Reading a nanobody interface on a DUF3291 protein

The starting design was a 119-residue nanobody that sat against the strands of its target, a DUF3291 domain-containing protein from Actinomycetes. All complexes described here were modelled, and every binding outcome is a prediction rather than a measurement.

Target: MPTLPWIPAAQAAPTSEVVVMASRFRVRGLRHVLLFFIDSMRVLAQMRKADGAVGVSLVAHPLRREFATLSAWRDRAALDAAVRGEPHRSVMRRQRAAMADSAFRFWTTPAESLPLT

Starting nanobody: DVQLVESGGGLVQAGGSLRLSCAASGFTIDEPTMYWGRQAPGKGREWVSGIYLIVGATAYASSVKGRFTISRDNAKNTLYLQMNNLKPEDTALYYCARSDFEDPYRRYWGQGTQVTVSS

Predicted complex (target, then binder):
Amino acid sequence: MPTLPWIPAAQAAPTSEVVVMASRFRVRGLRHVLLFFIDSMRVLAQMRKADGAVGVSLVAHPLRREFATLSAWRDRAALDAAVRGEPHRSVMRRQRAAMADSAFRFWTTPAESLPLT
Amino acid sequence: DVQLVESGGGLVQAGGSLRLSCAASGFTIDEPTMYWGRQAPGKGREWVSGIYLIVGATAYASSVKGRFTISRDNAKNTLYLQMNNLKPEDTALYYCARSDFEDPYRRYWGQGTQVTVSS
């Protein structure tokens, strides 16, 4: 079921602390799954290239209408800048009506713990 | 009120095993990221292991991988660290911690339990 395995971006020293964002989304119906998946892939591709990105991954469960993303960042400021930018801002606005629920969690971890398995 | 209380530490000979427990109150341990850290005398805190809520994935510091196992029992609201093949360099104060939901740099941690490994 993993759709996009961990794709590293910038290197980080193994013991350095990185900020991880985990997000989970569920869309209202199966008709929304394809567009949400395409939008998720676009967002993760942009985030991988963003300043301070350490890596990204995506797990999609299309029949459950669920998507989970992970991204790791040098610090919280880098994360905040990326999520406020495009296409993340536009995708979240566009997908609001299709989304049944969403959840976000944030923590730090040493870079050596990545990828999370 | 969030509390984390560690137990299970003690003296053990090299090669031995211990299981640490971290009893949590004020929150459910499957909601935040939970982890173990340690601090040897005169040194800074070191991350040891973490367990992540989305997929139940675990991670370990390279120095303990293959010897330590993190786990949790949601019914008892308790986090565990099984430590096998202990070495003198594992001697430290061991503490559990949880992440904050919004501030990735804020952590809640317990007072710790001492583990001493004799050669």
């Amino acid at each position: 079921m993993p759709t996009l395995p961990w794709i590293p971006a910038a290197q980080a020293a193994p013991t350095s602390e990185v900020v991880v964002m985990a997000s989970r989304f569920r869309v209202r119906g199966l008709r929304h799954v394809l567009l949400f998946f395409i939008d998720s892939m676009r967002v993760l591709a942009q985030m991988r290239k963003a300043d301070g990105a350490v890596g990204v991954s995506l797990v999609a469960h299309p029949l459950r209408r669920e998507f989970a993303t992970l991204s790791a960042w040098r610090d919280r400021a880098a994360l905040d800048a990326a999520v406020r930018g495009e296409p993340h801002r536009s995708v979240m606005r566009r997908q609001r009506a299709a989304m049944a629920d969403s959840a976000f969690r944030f923590w730090t971890t040493p870079a050596e713990s990545l990828p999370l398995t | 009120d969030v509390q984390l209380v560690e137990s299970g530490g003690g003296l053990v000979q090299a090669g031995g095993s211990l299981r640490l427990s971290c009893a949590a109150s004020g929150f459910t341990i499957d909601e935040p990221t939970m982890y173990w850290g340690r601090q040897a005398p005169g040194k800074g805190r070191e991350w040891v292991s973490g367990i992540y809520l989305i997929v139940g994935a675990t991670a370990y510091a390279s120095s303990v991988k293959g010897r330590f196992t993190i786990s949790r029992d949601n019914a008892k609201n308790t986090l565990y660290l099984q430590m096998n093949n202990l070495k003198p360099e594992d001697t430290a104060l061991y503490y559990c911690a949880r992440s904050d939901f919004e501030d990735p740099y804020r952590r809640y941690w317990g007072q710790g339990t001492q583990v001493t490994v004799s050669s």

Residues are numbered sequentially along each chain, without an antibody scheme. All three binding loops, CDR1 to CDR3, met the target strand running from Ala103 to Pro110. CDR3 also reached the target's Glu17, Val19 and Arg76, while CDR2 covered its Ala22 and Leu116. From the nanobody framework, Trp47 leaned on target Pro110 and Ser113. This was the initial working design, meaning the best so far, from which each variant was made and against which it was judged.

The first variant was A57F+P104W. Binder Ala57 had touched target Leu116 and Thr117, while Pro104 in CDR3 had nestled among target Val19, Arg76, Phe106 and Trp107. The pair hurt predicted binding. No reliable pose emerged, and either larger side chain could have crowded the interface.

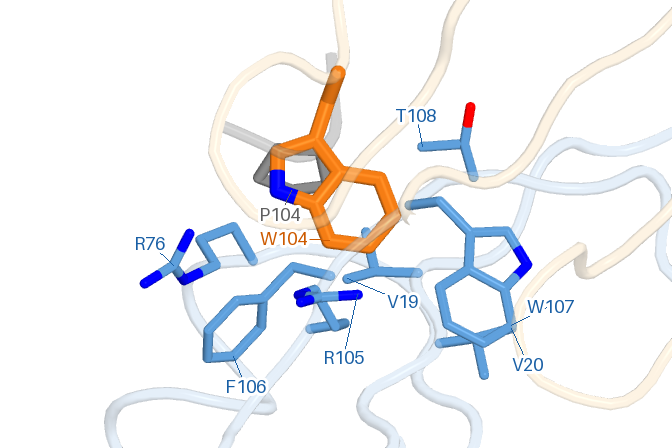
P104W overlaid on the earlier pose, with the old side chain in gray, the new one in orange, and target residues including Val19, Arg76, Phe106 and Trp107 in blue. In every panel, a dashed line is a polar contact in that particular model; the text counts only contacts that most of the models share.

Next came P104W alone, replacing the same enclosed proline. The computed outcome was negative for binding, again without a dependable pose. Tryptophan was therefore unfavorable by itself, perhaps because the site suits a compact, rigid ring.

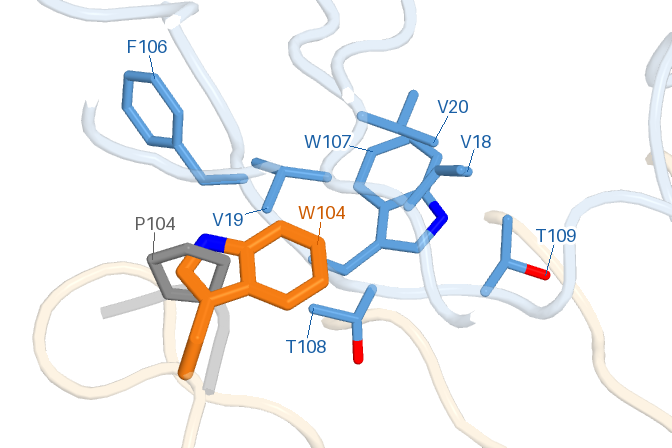
P104W overlaid on the earlier pose, near target Val19, Phe106 and Trp107.

P104T put a small, polar side chain where the proline had met target Val19 and Phe106. This form was predicted to grip less tightly, and its placement was uncertain. Since threonine is close to proline in size, bulk seemed unlikely to be the whole explanation.

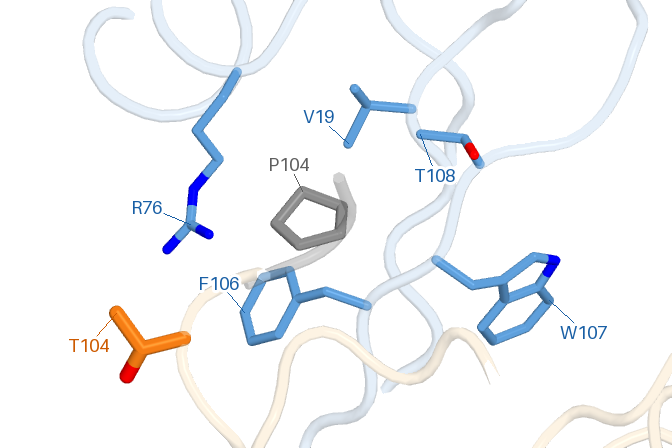
P104T overlaid on the earlier pose, among target Val19, Arg76, Phe106 and Trp107.

L53H+Y105N changed binder Leu53, which had no steady contact, and Tyr105, which had lain against target Val19, Arg76 and Thr108 and hydrogen-bonded to the Arg76 backbone. The variant was predicted to be the weaker binder and had no clear pose. Losing the broad aromatic surface was a plausible cause, though the histidine may have contributed.

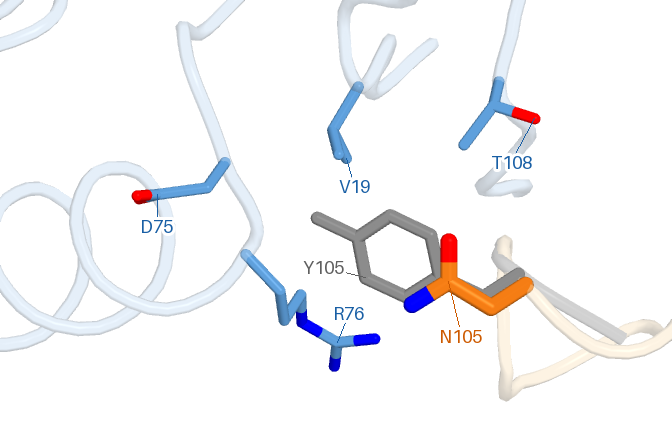
Y105N beside target Val19, Asp75, Arg76 and Thr108.

Y52F+R107H altered two polar contributors. Binder Tyr52 had touched target Trp107 and Leu116 and hydrogen-bonded to Thr109; binder Arg107 had formed a salt bridge with target Glu17 and a hydrogen bond to Thr108. With both substitutions, the hold was expected to loosen. New contacts could not be assigned, but phenylalanine lacks the hydroxyl and histidine is shorter and mostly neutral, so either could have cost polar interactions.

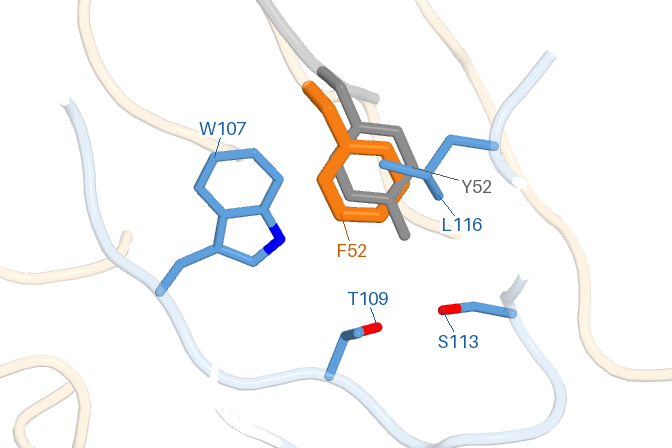
Y52F with target Trp107, Thr109, Ser113 and Leu116.

Y105P replaced only the CDR3 tyrosine that had rested on target Val19, Arg76 and Thr108. It harmed modelled binding and left the pose unresolved. Proline offers neither the aromatic ring nor the hydroxyl, and it may also have bent the loop.

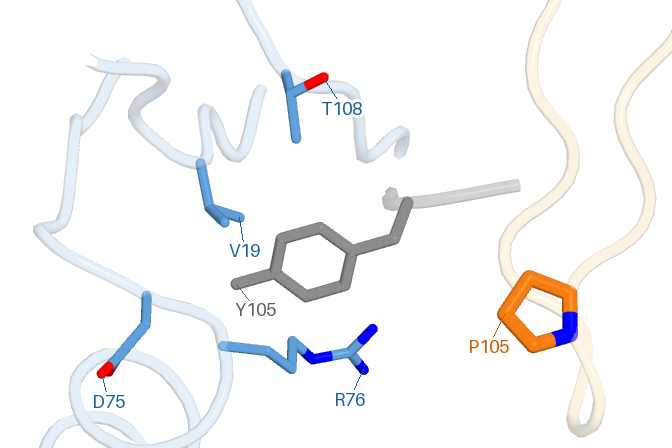
Y105P overlaid on the earlier pose, near target Val19, Arg76 and Thr108.

Y52W+S99E enlarged the binder tyrosine beside target Trp107 and Leu116 and put a charge at binder Ser99, which had only grazed target Phe106 and Trp107. The calculation came out against the pair, with no trustworthy pose. An oversized ring or a carboxylate beside aromatic residues could each have been responsible.

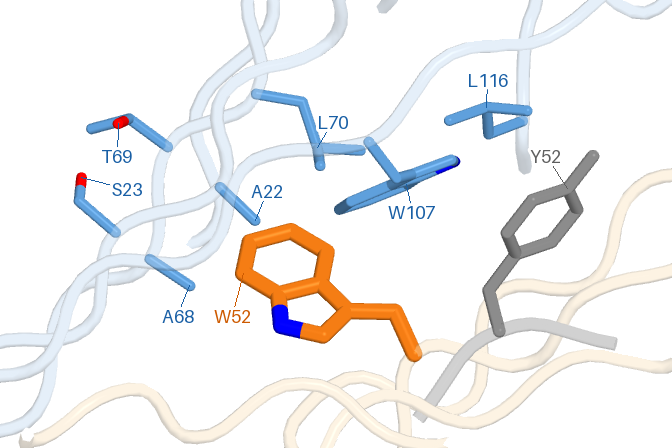
Y52W among target Ala22, Leu70, Trp107 and Leu116.

P104S tried serine in the hollow lined by target Val19, Arg76, Phe106 and Trp107. The serine form had a weaker predicted grip and could not be placed reliably. Large and small replacements had now both fared worse, suggesting that proline's shape and backbone restraint mattered.

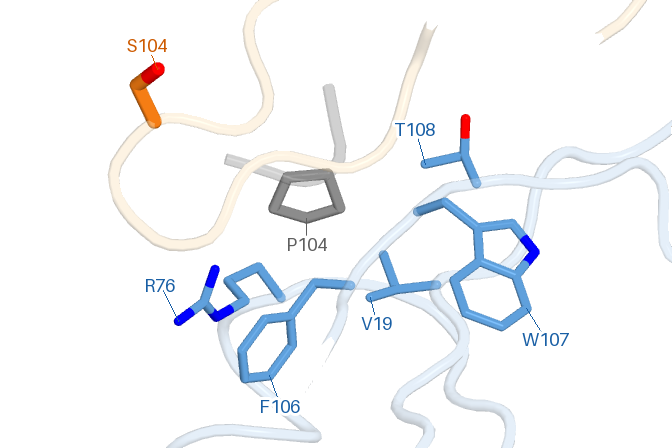
P104S overlaid on the earlier pose, among target Val19, Arg76, Phe106 and Trp107.

E31W+E102M swapped two binder glutamates for hydrophobic residues. Glu31 had hydrogen-bonded through its backbone to target Arg105, and Glu102 likewise to target Arg76. The modelling made this the weaker binder, without a settled pose. Backbone bonds need not depend on the side chain, so the contacts did not explain the result.

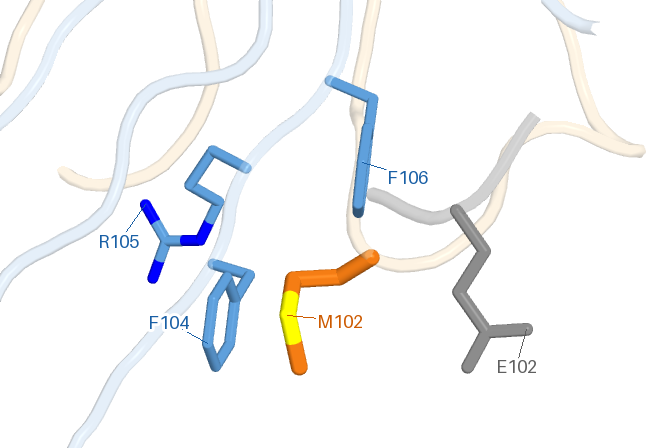
E102M overlaid on the earlier pose, near target Phe104, Arg105 and Phe106.

F101G removed the CDR3 ring that had leaned on target Arg105. With glycine present, the hold was predicted to tighten greatly, and this became the working design. Gly101 made a backbone-to-backbone hydrogen bond with target Phe106. Binder Tyr35 gained a hydrogen bond to the target's Thr108 backbone, and binder Glu31 traded its backbone bond to target Arg105 for a salt bridge. Glycine's small size and flexibility probably let the loop settle against the strand.

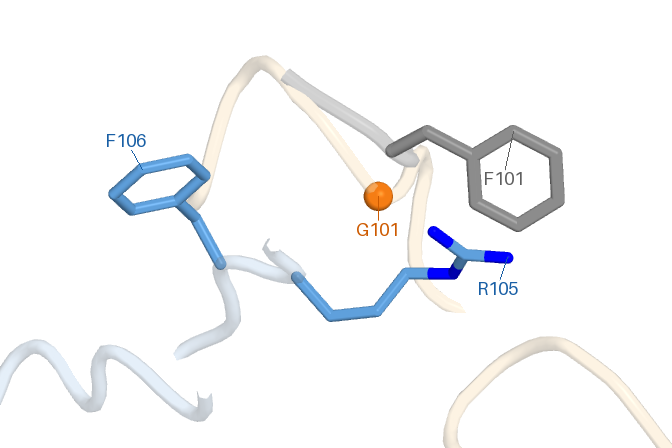
F101G beside target Arg105 and Phe106.

T58H changed a CDR2 threonine that had only brushed target Thr117. It neither helped nor hurt predicted binding and was not kept. His58 bonded to Thr117 through its backbone, and binder Ile54 gained packing, but binder Tyr52 lost its hydrogen bond and Glu31 returned from a salt bridge to a backbone bond. The gains and losses may have cancelled.

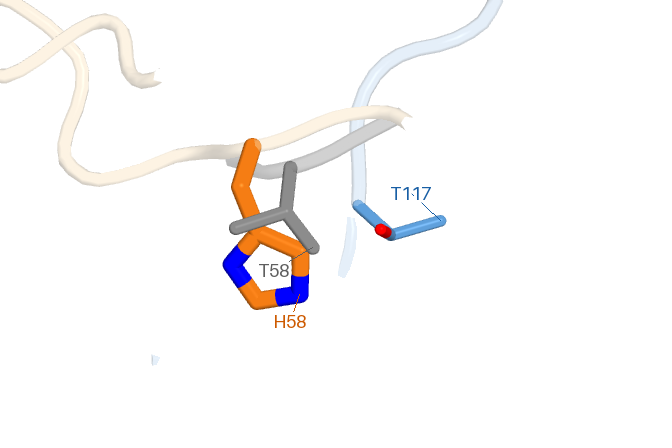
T58H beside target Thr117.

G101R put a long side chain on the binder glycine bonded to target Phe106. The computed effect was negative, so glycine stayed. Arg101 brought its positive charge close to target Arg105, and binder Tyr35 and Arg107 lost their bonds to the target's Thr108 backbone. Repulsion probably contributed, although neutral phenylalanine had also trailed glycine, pointing to a need for room or flexibility.

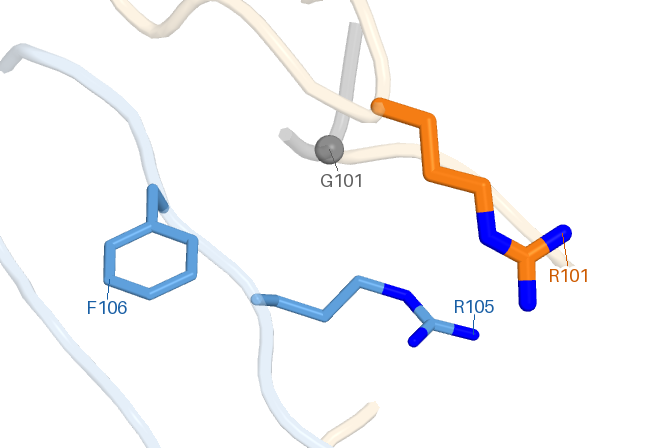
G101R beside target Arg105 and Phe106.

Y35S shortened the CDR1 tyrosine that had reached the backbone of target Thr108. This form was predicted to grip about as tightly, and tyrosine was retained. Ser35 made no lasting contact, while binder Ile54 picked up target Ser23, Ala103 and Phe104. Either the tyrosine's bond was worth little or the new packing made up for it.

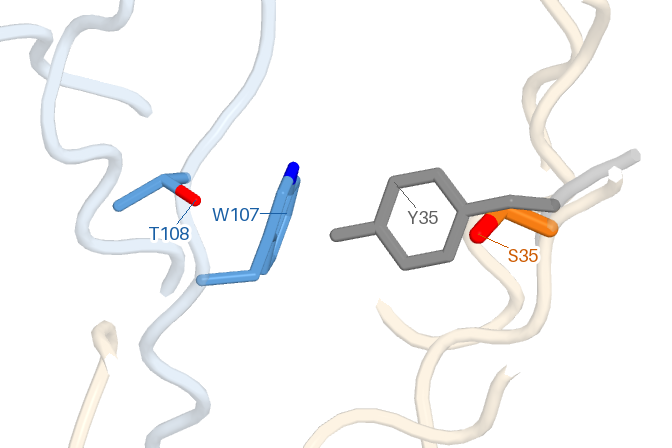
Y35S near target Trp107 and Thr108.

Y52N replaced the CDR2 tyrosine that had lain against target Trp107 and Leu116 and bonded to Thr109. Versus the working design, it was expected to be a far weaker binder, and no convincing pose was found. Asparagine can form hydrogen bonds but probably lacked the reach and surface needed here. The paired phenylalanine and tryptophan variants were also consistent with a preference for tyrosine.

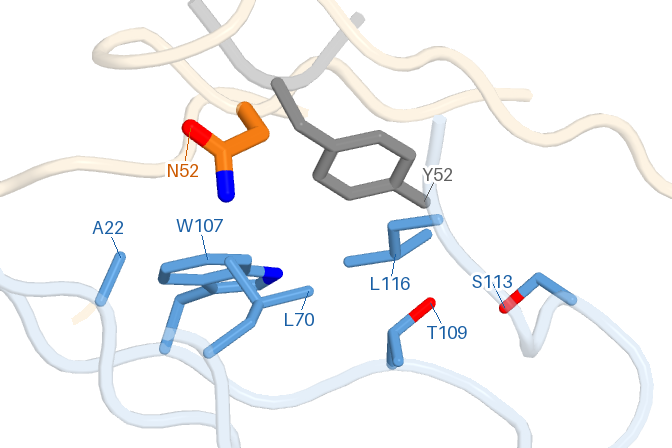
Y52N with target Trp107, Thr109 and Leu116.

L53V trimmed a CDR2 leucine that had made no consistent contact with the target. With valine there, the modelled hold tightened, and the substitution joined F101G in the working design. Val53 rested against target Arg105 and Trp107, and binder Ile54 gained target Ser23, although binder Glu31 lost its salt bridge. The shorter side chain, branched near the backbone, may have seated the loop more snugly.

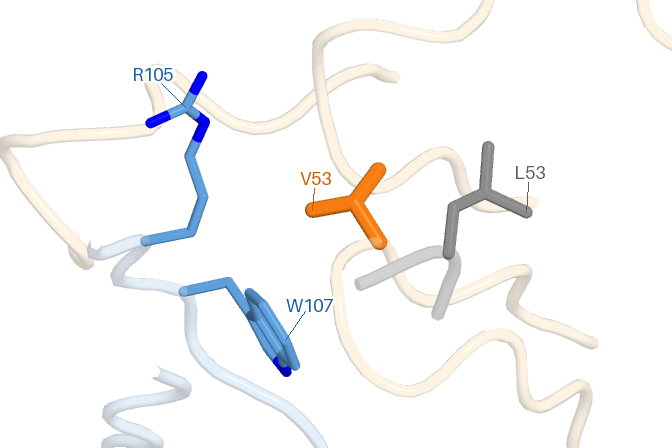
L53V beside target Arg105 and Trp107.

P32Y+E102A changed binder Pro32, which had no regular target contact, and Glu102, whose backbone had bonded to target Arg76. The pair helped predicted binding, and both were carried forward. Tyr32 only skimmed target Arg105, and Ala102 kept the backbone bond. These contacts did not explain the gain, and neither substitution could be credited alone.

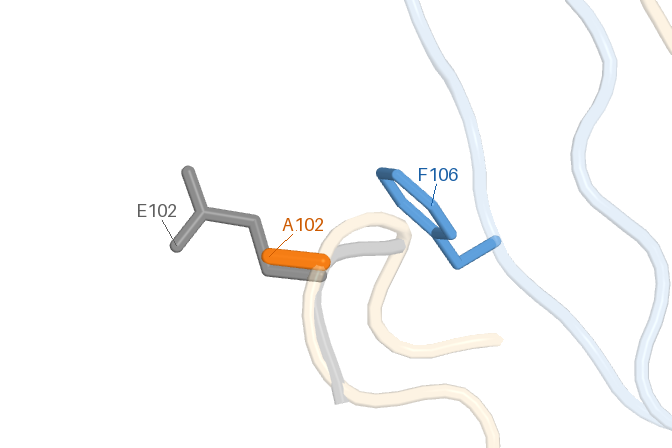
E102A near target Phe106.

V53T+I54R made two CDR2 residues polar. Val53 had touched target Arg105 and Trp107, and Ile54 had covered target Ala22, Ser23, Arg24 and Arg105. The computed outcome was strongly negative, with no reliable pose. An arginine near the target's own arginines may have been repelled, but threonine could also have spoiled the valine's nonpolar fit.

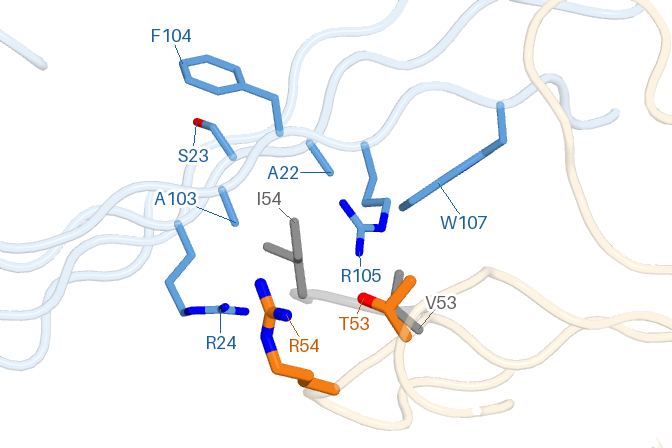
V53T+I54R overlaid on the earlier pose, near target Ala22, Arg24, Arg105 and Trp107.

P104R replaced the binder proline, which still sat among target Val19, Arg76, Phe106 and Trp107 and now also shared a backbone hydrogen bond with Thr108. This form was predicted to grip far less tightly. Arg104 found no stable contact, binder Gly101 lost its bond to target Phe106, and binder Tyr105 left target Val19, although CDR2 gained some contacts. In keeping with the earlier replacements, proline seemed to both fill the hollow and organize its loop.

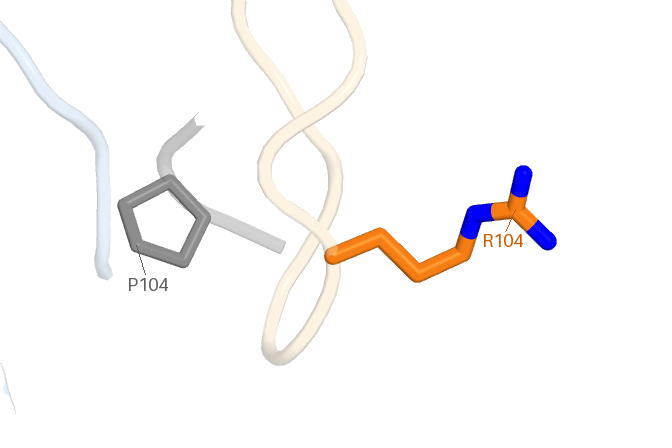
P104R with the old binder overlaid on the new pose and no target residue close enough to draw.

T33A+I54L changed binder Thr33, which had touched target Trp107, and Ile54, which had lain across target Ala22, Ser23, Arg24 and Arg105. The variant was predicted to be the weaker binder. Ala33 still met Trp107 and Leu54 added target Phe104, but binder Tyr52 lost its packing against target Thr109. A subtly poorer fit from either substitution may have outweighed the extra contact.

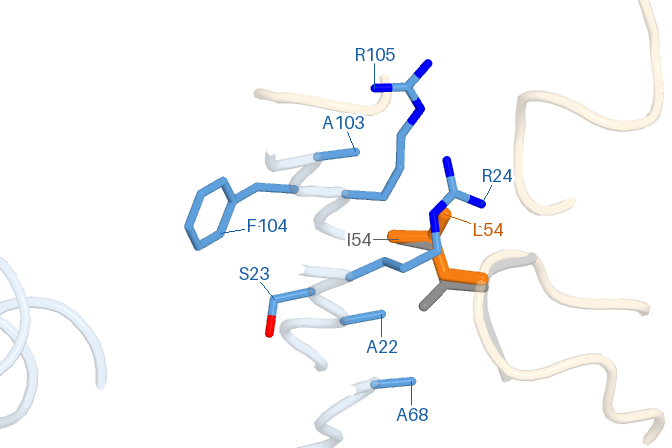
I54L among target Ala22, Ser23, Arg24, Phe104 and Arg105.

The best design overall carried P32Y+L53V+F101G+E102A. It had a confidently modelled interface and was predicted to bind far better than the start.

Final nanobody: DVQLVESGGGLVQAGGSLRLSCAASGFTIDEYTMYWGRQAPGKGREWVSGIYVIVGATAYASSVKGRFTISRDNAKNTLYLQMNNLKPEDTALYYCARSDGADPYRRYWGQGTQVTVSS

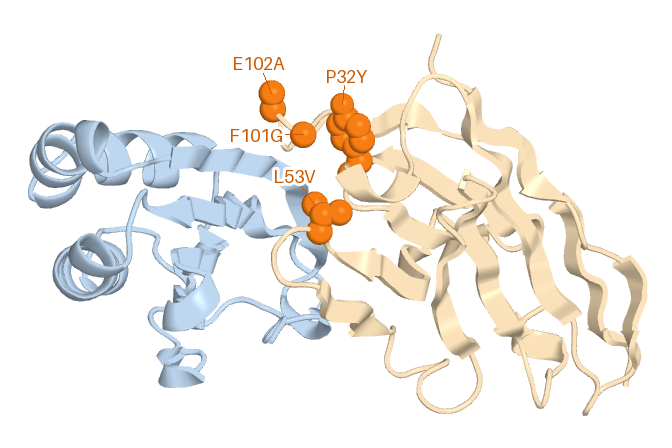
The final complex, with the target in pale blue, the binder in pale orange, and side chains that differ from the start as orange spheres.

For this target, the predictions favored a CDR3 lying close along the strand around target Phe106 and Thr108. On the binder, that meant glycine at 101 for a close backbone approach, proline at 104 to fill the hollow, and tyrosine at 105 against target Val19 and Arg76. Binder Arg107 supplied a positive partner for target Glu17, though it was never changed alone.

In CDR2, the predictions favored tyrosine at 52, compact nonpolar valine at 53 and, on evidence from paired substitutions only, isoleucine at 54. Binder Tyr32 and Ala102 were favored together, while positions 35 and 58 tolerated the changes tried. The models argued against replacing binder Pro104, Tyr52 or Tyr105, adding bulk at 101, and bringing positive charge near the target's Arg105.